Side-chain replacements in a minibinder against a DUF1841 family protein

The binder covered a largely helical surface of its target, a DUF1841 family protein from Betaproteobacteria. Leucines and an isoleucine formed the hydrophobic part of this surface, bordered by a helix bearing glutamates and by a helix end that ran into a loop.

Target sequence: MKEYNPESAPEPESWLELDEQERLLLVERYHRLERIKLPNLTMHALFHTIVENQIASNLEPVVGAVERLMKEGLSRHDAVHAVGSVVAEHLFELLKNKPDDDAATTQARYNAAVERLNATSWRGGQR

Starting binder, 71 residues: QKFSRQFKFIIKSVAVVMLKILEEKAEKNKLPPEKIEKGRKIVDKLLDAIEGGGDQEEVVELLREFIALLQ

The predicted pose of the binder on its target:
């Protein structure tokens, strides 16, 4: 894979064959070349890449959420960003609290937050 | 405890960004070389934990240790 465009889902096998550094570079390059101004490009690319990894590995709540958000009117790029915001919140919550949940409970909480996303509230938060 | 594939992906992506942060701090002389090396060891431990035999508490504590290192 030589190029990444968030409006087209990458081929799962080709995406997963890349090492993580290469995936992050492709996502950063896209946002830089499209002249998207971001306060922290690296953090943006981090959460964006995590979501693309989840889609390529067929994590059902994430795949379903992206499809649903697009049917509700978001571009694929915005749908990926909406899920990325959940990843960020999930990670920061783990860092704020002492972990007392097992991995399965932690995953279930993440999945539920992804399933609660909707395009209307996402757009309202983008202001 | 055995980590889900998804959690491993999250931590691997975070580890790459942690290394990028250390490289930028080293280039700008904003962190002493001893802390740079400690940060690299934290990343190594983090990756070992998700592949080998760490648990979620160890992963979280390594991430907190890295953040504290940058303070």
């Amino acid at each position: 894979m030589k190029e990444y465009n968030p409006e087209s889902a990458p081929e799962p096998e080709s995406w997963l064959e890349l090492d993580e550094q290469e995936r992050l570079l492709l996502v950063e390059r896209y946002h830089r070349l499209e002249r998207i101004k971001l306060p922290n490009l690296t953090m943006h690319a981090l959460f964006h890449t995590i979501v693309e990894n989840q889609i390529a590995s067929n994590l059902e709540p994430v795949v379903g959420a992206v499809e649903r958000l697009m049917k509700e009117g978001l571009s694929r790029h915005d749908a990926v960003h909406a899920v990325g915001s959940v990843v960020a919140e999930h990670l920061f919550e783990l860092l704020k609290n002492k972990p007392d949940d097992d991995a399965a409970t932690t995953q279930a909480r993440y999945n539920a937050a992804v399933e609660r996303l909707n395009a209307t509230s996402w757009r309202g938060g983008q202001r | 405890q055995k980590f889900s594939r998804q959690f491993k992906f999250i931590i691997k992506s975070v580890a790459v960004v942690m290394l990028k942060i250390l490289e930028e701090k080293a280039e700008k002389n904003k962190l002493p070389p001893e802390k740079i090396e400690k940060g690299r060891k934290i990343v190594d431990k983090l990756l070992d934990a998700i592949e080998g035999g760490g648990d979620q508490e160890e992963v979280v504590e390594l991430l907190r240790e890295f953040i504290a290192l940058l303070q």

The starting binder laid its first helix across target L24, L46 and I50, and its third helix against target L94 and L95. All structures and outcomes here were computed, and none was tested experimentally. Each design was made from the baseline, meaning the best design up to that point, and compared with it. Replacements always refer to the binder.

The first design was Q1N/R64E. Binder Q1 had only grazed target D102 and A103, while R64, in the third helix, had rested on target L95 and hydrogen-bonded to the backbone of L95 and N97. The design scored below the baseline and could not be placed reliably on the target. Glutamate cannot donate hydrogen bonds to backbone carbonyls as arginine does, a plausible cause, although the replacements were not separated.

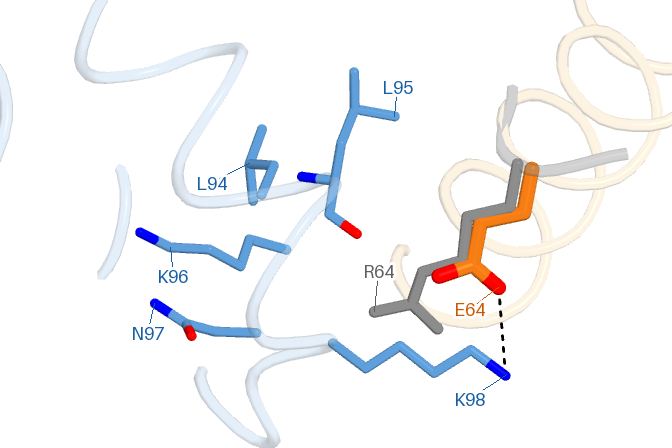
R64E beside target L95 and N97, with the old side chain gray, the new one orange and target residues blue. Here and below, any dashes link polar atoms that lie close in one sampled model; the text follows the consensus of the predictions, so the two can differ.

V17I/R64M paired a change to the same arginine with one in the first helix, where V17 had sat against target L24, T42 and L46. Predicted binding was far weaker, and the binding mode was uncertain. Methionine lacks arginine's hydrogen-bond donors and isoleucine may have crowded its site, so either could have contributed.

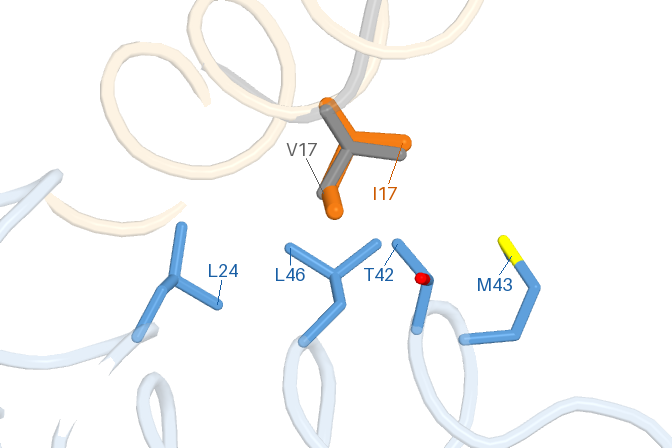
V17I laid onto the earlier design's pose, near target L24, T42 and L46.

V16Q replaced a first-helix valine that had lain against target E20, Q21 and L24. It was predicted to be severely damaging, and no dependable complex emerged. Despite the polar neighbors, this position probably suited a compact nonpolar group fitted against the carbon portions of their side chains.

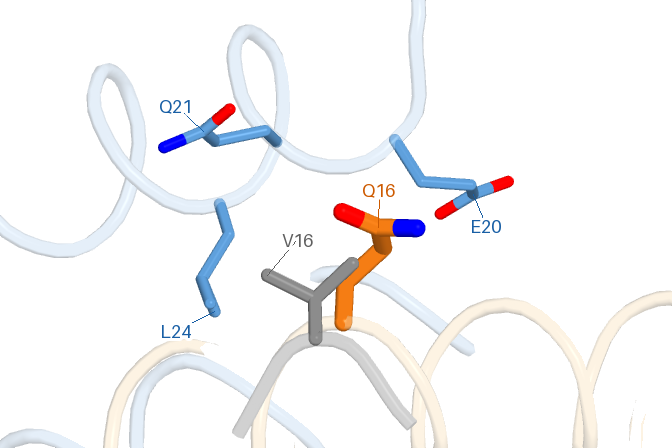
V16Q with target E20, Q21 and L24.

R64Y changed only the arginine that had reached the backbone of target L95 and N97. The design scored far below the baseline, with no trustworthy placement. This isolated the importance of position 64, and suggested that a rigid ring with a hydroxyl could not reproduce arginine's bonds at the end of the target helix.

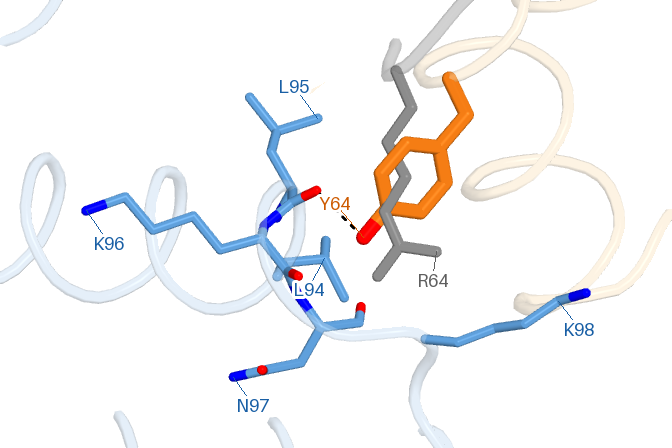
R64Y alongside target residues L94 through K98.

F3L altered a residue in the binder's opening loop that had made no consistent contact with the target. The design was superior by the score and became the baseline. Leucine also stayed clear of the target. Elsewhere, binder F7 gained contact with target L94, while hydrogen bonds from binder Q6 to target S57 and from binder Q56 to the target D101 backbone disappeared. These contacts did not clearly explain the gain.

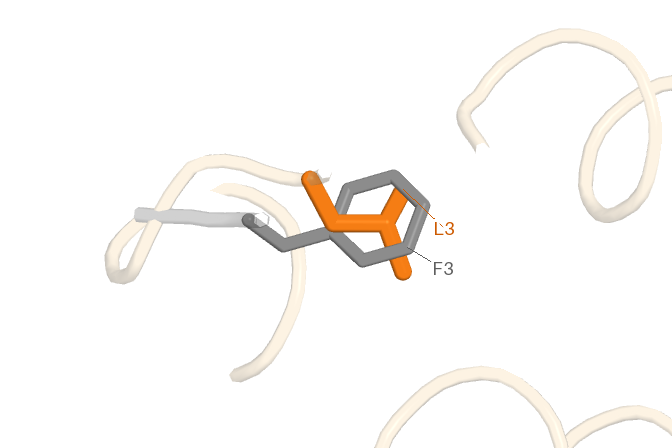
F3L, with no target residue near enough to be drawn.

In S4T/S13M, loop residue S4 had only brushed target Q107 in the baseline. S13, in the first helix, had hydrogen-bonded to target E20 and N53 and touched I50. Predicted binding was stronger, and both replacements were carried forward. T4 leaned on target Q107 and hydrogen-bonded to it, while M13 spread across target E20, L24, T49 and I50. Binder F9 and I10 also gained contact with target L59 and V87, respectively. Filling a largely nonpolar space may have outweighed the serine's lost bonds, though the threonine could share the credit.

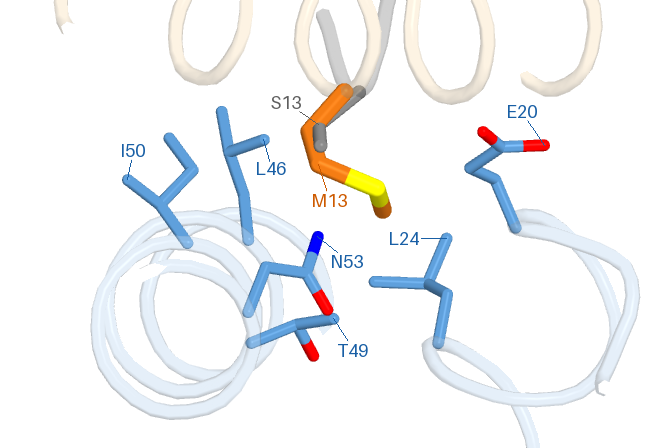
S13M among target E20, L24, L46, T49, I50 and N53.

V60S replaced a third-helix valine that had pressed against target L94. It was disfavored by the calculation. Serine scarcely reached that leucine, and binder R64 lost its packing against target L95 and its bonds to the L94 and N97 backbone. The valine probably both covered hydrophobic surface and helped seat the arginine one turn away.

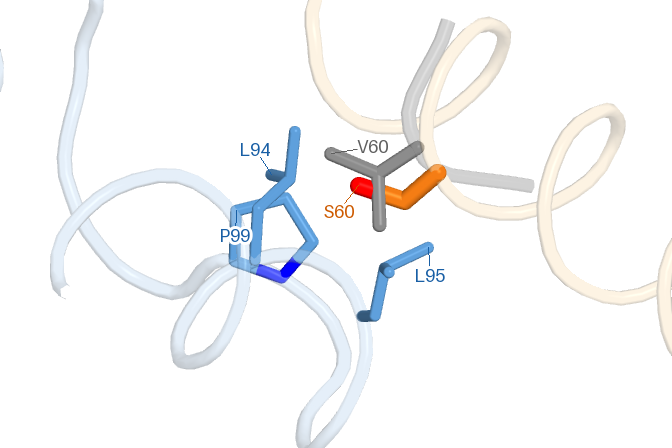
V60S near target L94, L95 and P99.

V17A/L69V shortened two side chains: V17 had contacted target T42 and L46, whereas L69, in the third helix, had no lasting target contact. The design scored above the baseline and took its place. A17 still met target L46, binder I10 reached target L91, and binder K20 reached target L25. Binder T4 and F9 lost some packing, and binder E24 came near the like-charged target E28. A smaller residue at 17 may have let the helix settle differently, but its effect was not separated from that of L69V.

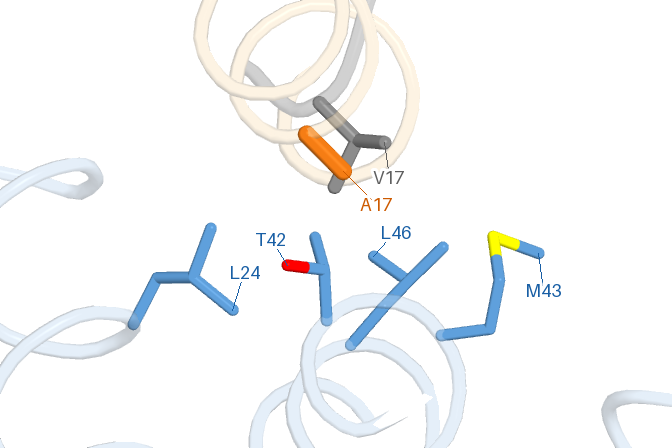
V17A facing target L24, T42, M43 and L46.

Q6E/F7Q changed neighbors early in the first helix, where Q6 had touched target L59 and Q107 and F7 had covered target L94. The pair was predicted to be severely damaging and left the binder's position unresolved. Adding a charge beside one leucine while removing an aromatic ring from another probably suited this patch poorly.

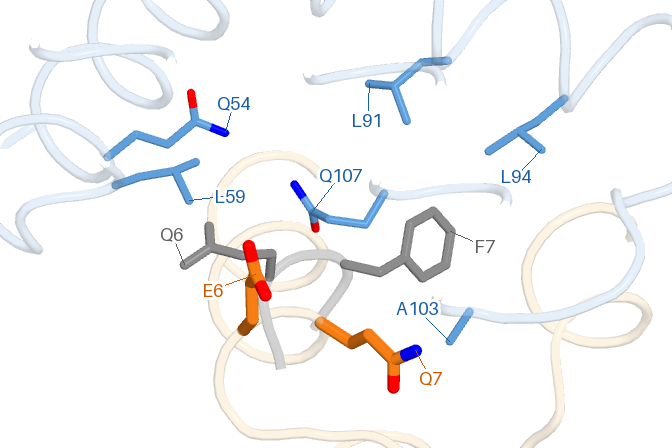
Q6E/F7Q laid onto the earlier design's pose, with target L59, L91, L94 and Q107.

In Q1Y/K20L, the terminal Q1 had rested on target D102. K20, in the first helix, had lain against target L25 and formed a salt bridge with E28, close to the positive R32. The design was far inferior by the score. Y1 contacted target D100 through D102 and bonded to the D100 backbone, and L20 met target Q21, L24 and L25. However, the salt bridge was gone, as was the contact of binder I10 with target L91. The added packing apparently could not repay those losses.

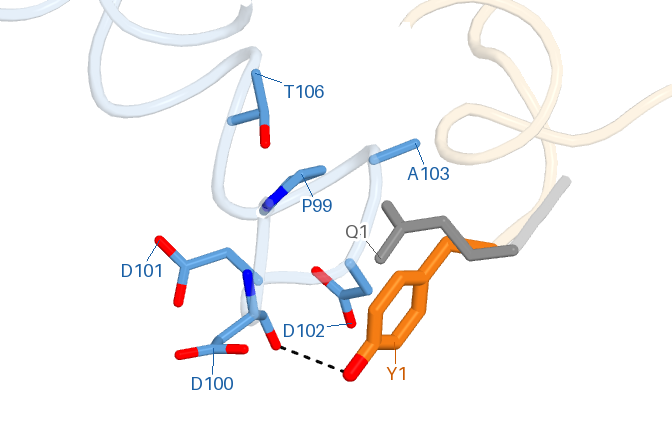
Q1Y beside target D100, D101 and D102.

K20R exchanged the same lysine, the partner of target E28, for another positive residue. It was predicted to be tolerated, scoring about level, and the baseline kept lysine. Arginine preserved the salt bridge and added contact with target L24 and T42, while remaining near target R32. Charge pairing seemed to matter more here than extra packing.

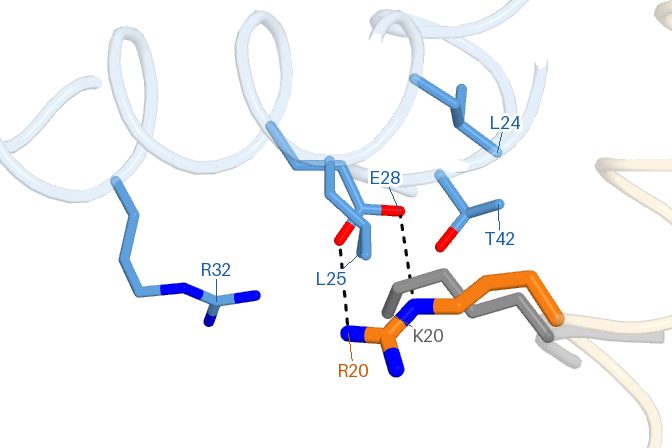
K20R with target L24, L25, E28, R32 and T42.

I11M/R64N involved a first-helix isoleucine that had only skimmed target L91 and the arginine bonded to the target L95 and N97 backbone. Predicted binding was weaker. M11 remained marginal, and N64 kept only a faint contact with target L95. Asparagine can donate hydrogen bonds but was probably too short to deliver them here.

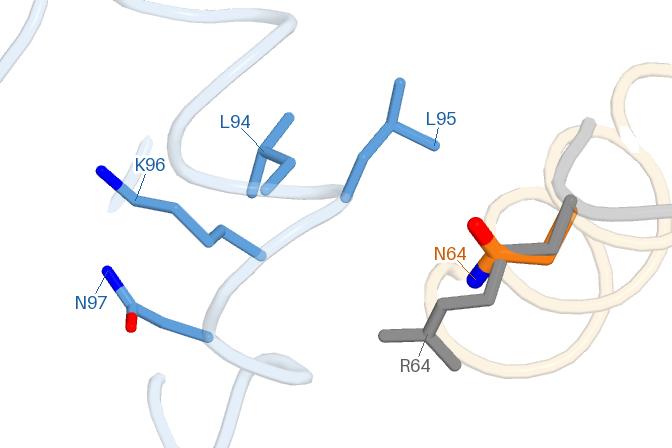
R64N opposite target L94, L95, K96 and N97.

In Q1N/K12R, Q1 had touched target D102, and first-helix K12 had both lain against target E20 and formed a salt bridge with it. The design scored about the same as the baseline and was not adopted. N1 made no regular contact, while R12 kept the salt bridge without the packing. The terminal contact therefore appeared dispensable, which also pointed toward R64E as the cause of the loss in Q1N/R64E.

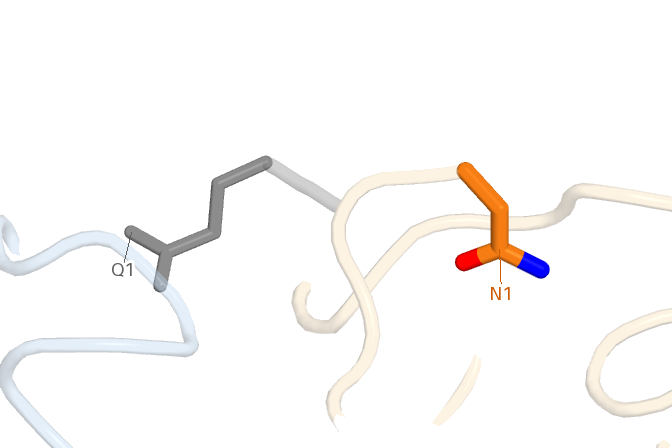
Q1N, with the old binder laid onto the new pose and no target residue close enough to show.

I10L/E57I changed both contacting helices. I10 had sat against target I50 and L91, while E57 had no persistent contact in the baseline. The pair was predicted to be advantageous and was carried forward. L10 kept the same partners, and I57 reached target P99. Binder V60 also met target P99, binder I67 met target L95, and binder Q6 regained its hydrogen bond to target S57. Broader nonpolar coverage by the third helix was a likely reason, although leucine's different shape may also have helped.

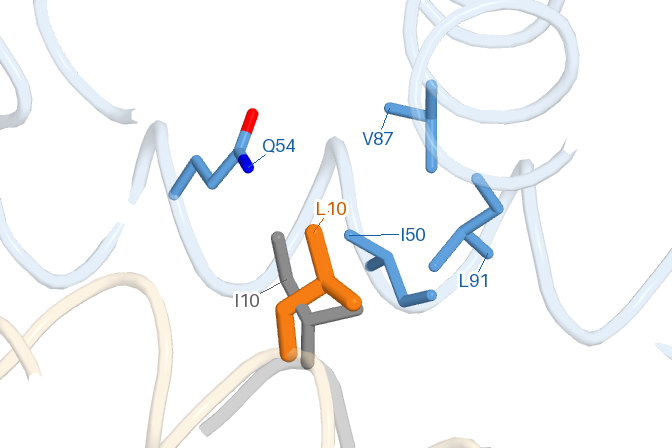
I10L among target I50, Q54, V87 and L91.

K20P replaced the lysine that had rested on target L25 and paired with E28. It was strongly disfavored by the calculation, which gave no credible bound arrangement. Proline removed the charge and, lacking a backbone amide hydrogen, probably disrupted the first helix as well.

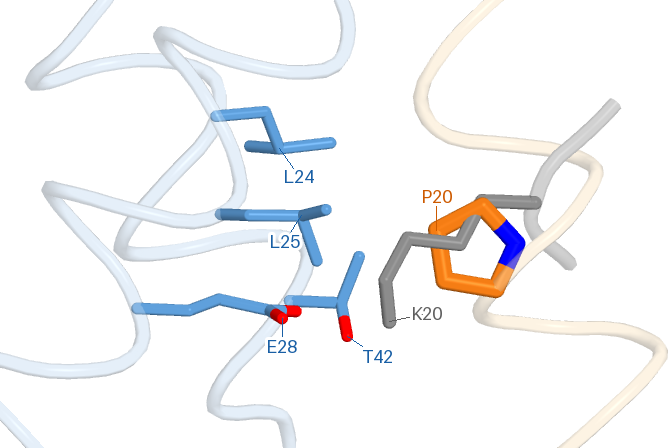
K20P near target L24, L25, E28 and T42.

In K38E/V60L, second-helix K38 had no sustained target contact, whereas V60 had nestled among target L94, L95 and P99. The design scored below the baseline. Of those partners, L60 retained only L94. Binder M18 gained contact with target M43 and binder R64 bonded to the target L94 backbone, but binder T4, F7 and L10 lost their respective interactions with target Q107, L94 and L91. The larger leucine may have displaced its neighbors, though an effect of the charge reversal could not be excluded.

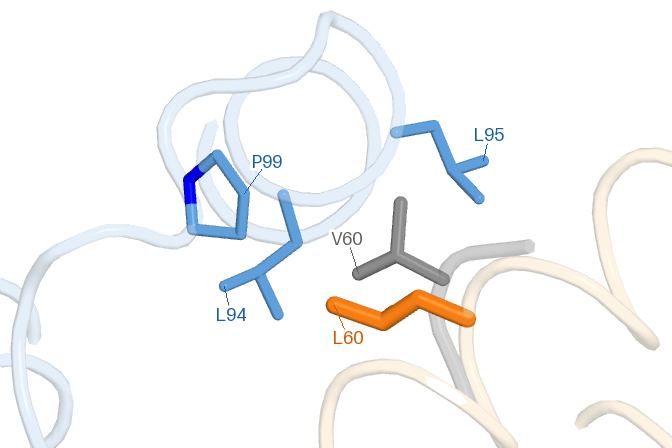
V60L with target L94, L95 and P99.

F7Q alone replaced the ring that had covered target L94. Predicted binding was weaker. Q7 hydrogen-bonded to target T106 and the A103 backbone, and binder V14 reached target L91. Meanwhile binder L10 left that leucine, and binder Q6 and Q56 lost their bonds to target S57 and T106. The new polar contacts seemingly came at the expense of existing ones and did not make up for the ring.

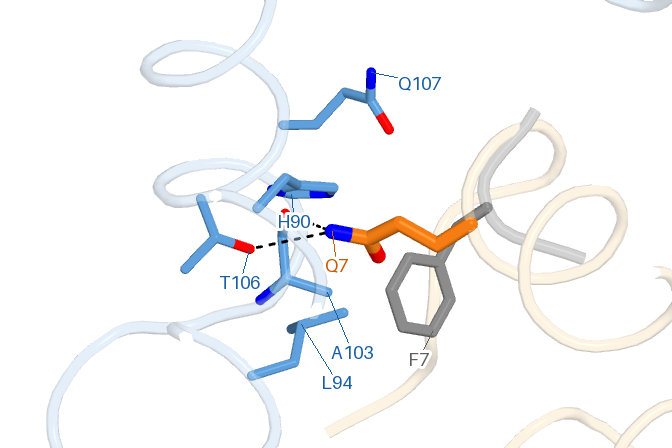
F7Q beside target L94, A103, T106 and Q107.

In Q6E/V60L, Q6 had bonded to target S57 and touched L59, and V60 had contacted target L94, L95 and P99. The design was inferior by the score. E6 lay against target Q107 instead, and L60 kept target L94 and P99 but not L95. Binder Q1 and R64 gained contacts, yet T4, F7 and L10 lost the same interactions as in K38E/V60L. That repetition suggested leucine was too bulky at 60, although it was never tried alone.

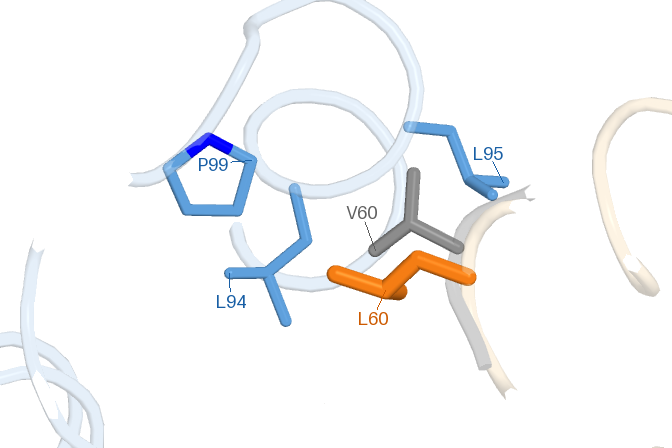
V60L set against target L94, L95 and P99.

The best design overall was the baseline established by I10L/E57I, carrying F3L/S4T/I10L/S13M/V17A/E57I/L69V. It scored far above the starting binder, and its interface was predicted with confidence.

Final sequence: QKLTRQFKFLIKMVAVAMLKILEEKAEKNKLPPEKIEKGRKIVDKLLDAIEGGGDQIEVVELLREFIAVLQ

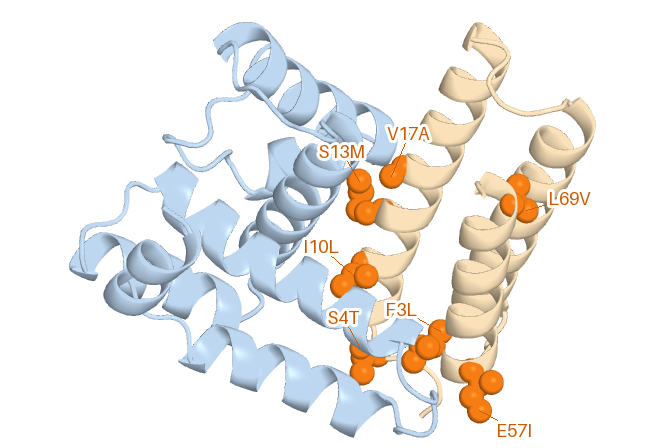
The whole final complex, with the target pale blue, the binder pale orange and side chains that differ from the start as orange spheres.

Taken together, the predictions favored a first helix with a closely fitted nonpolar face: F7 on target L94, L10 on target I50 and L91, M13 across target L46, T49 and I50, compact V16 against target E20 and Q21, and small A17 on target L46. On the third helix, they favored valine at 60, with I57 on target P99 and L63 and I67 on target L95. The choices at 4, 10, 13, 17, 57 and 69 arrived in pairs, so their individual value remained uncertain, and L3 helped without an evident contact.

Around this core, the predictions favored positive residues at binder 12 and 20 opposite target E20 and E28, hydrogen-bonding side chains at 4, 6 and 56, and a long arginine at 64 reaching the target L95 and N97 backbone. They argued against polar replacements at 7, 16 and 60, proline at 20, and giving up R64. With less certainty, they also disfavored a larger residue at 60, a negative charge at 6, and trading the salt bridge at 20 for more hydrophobic contact.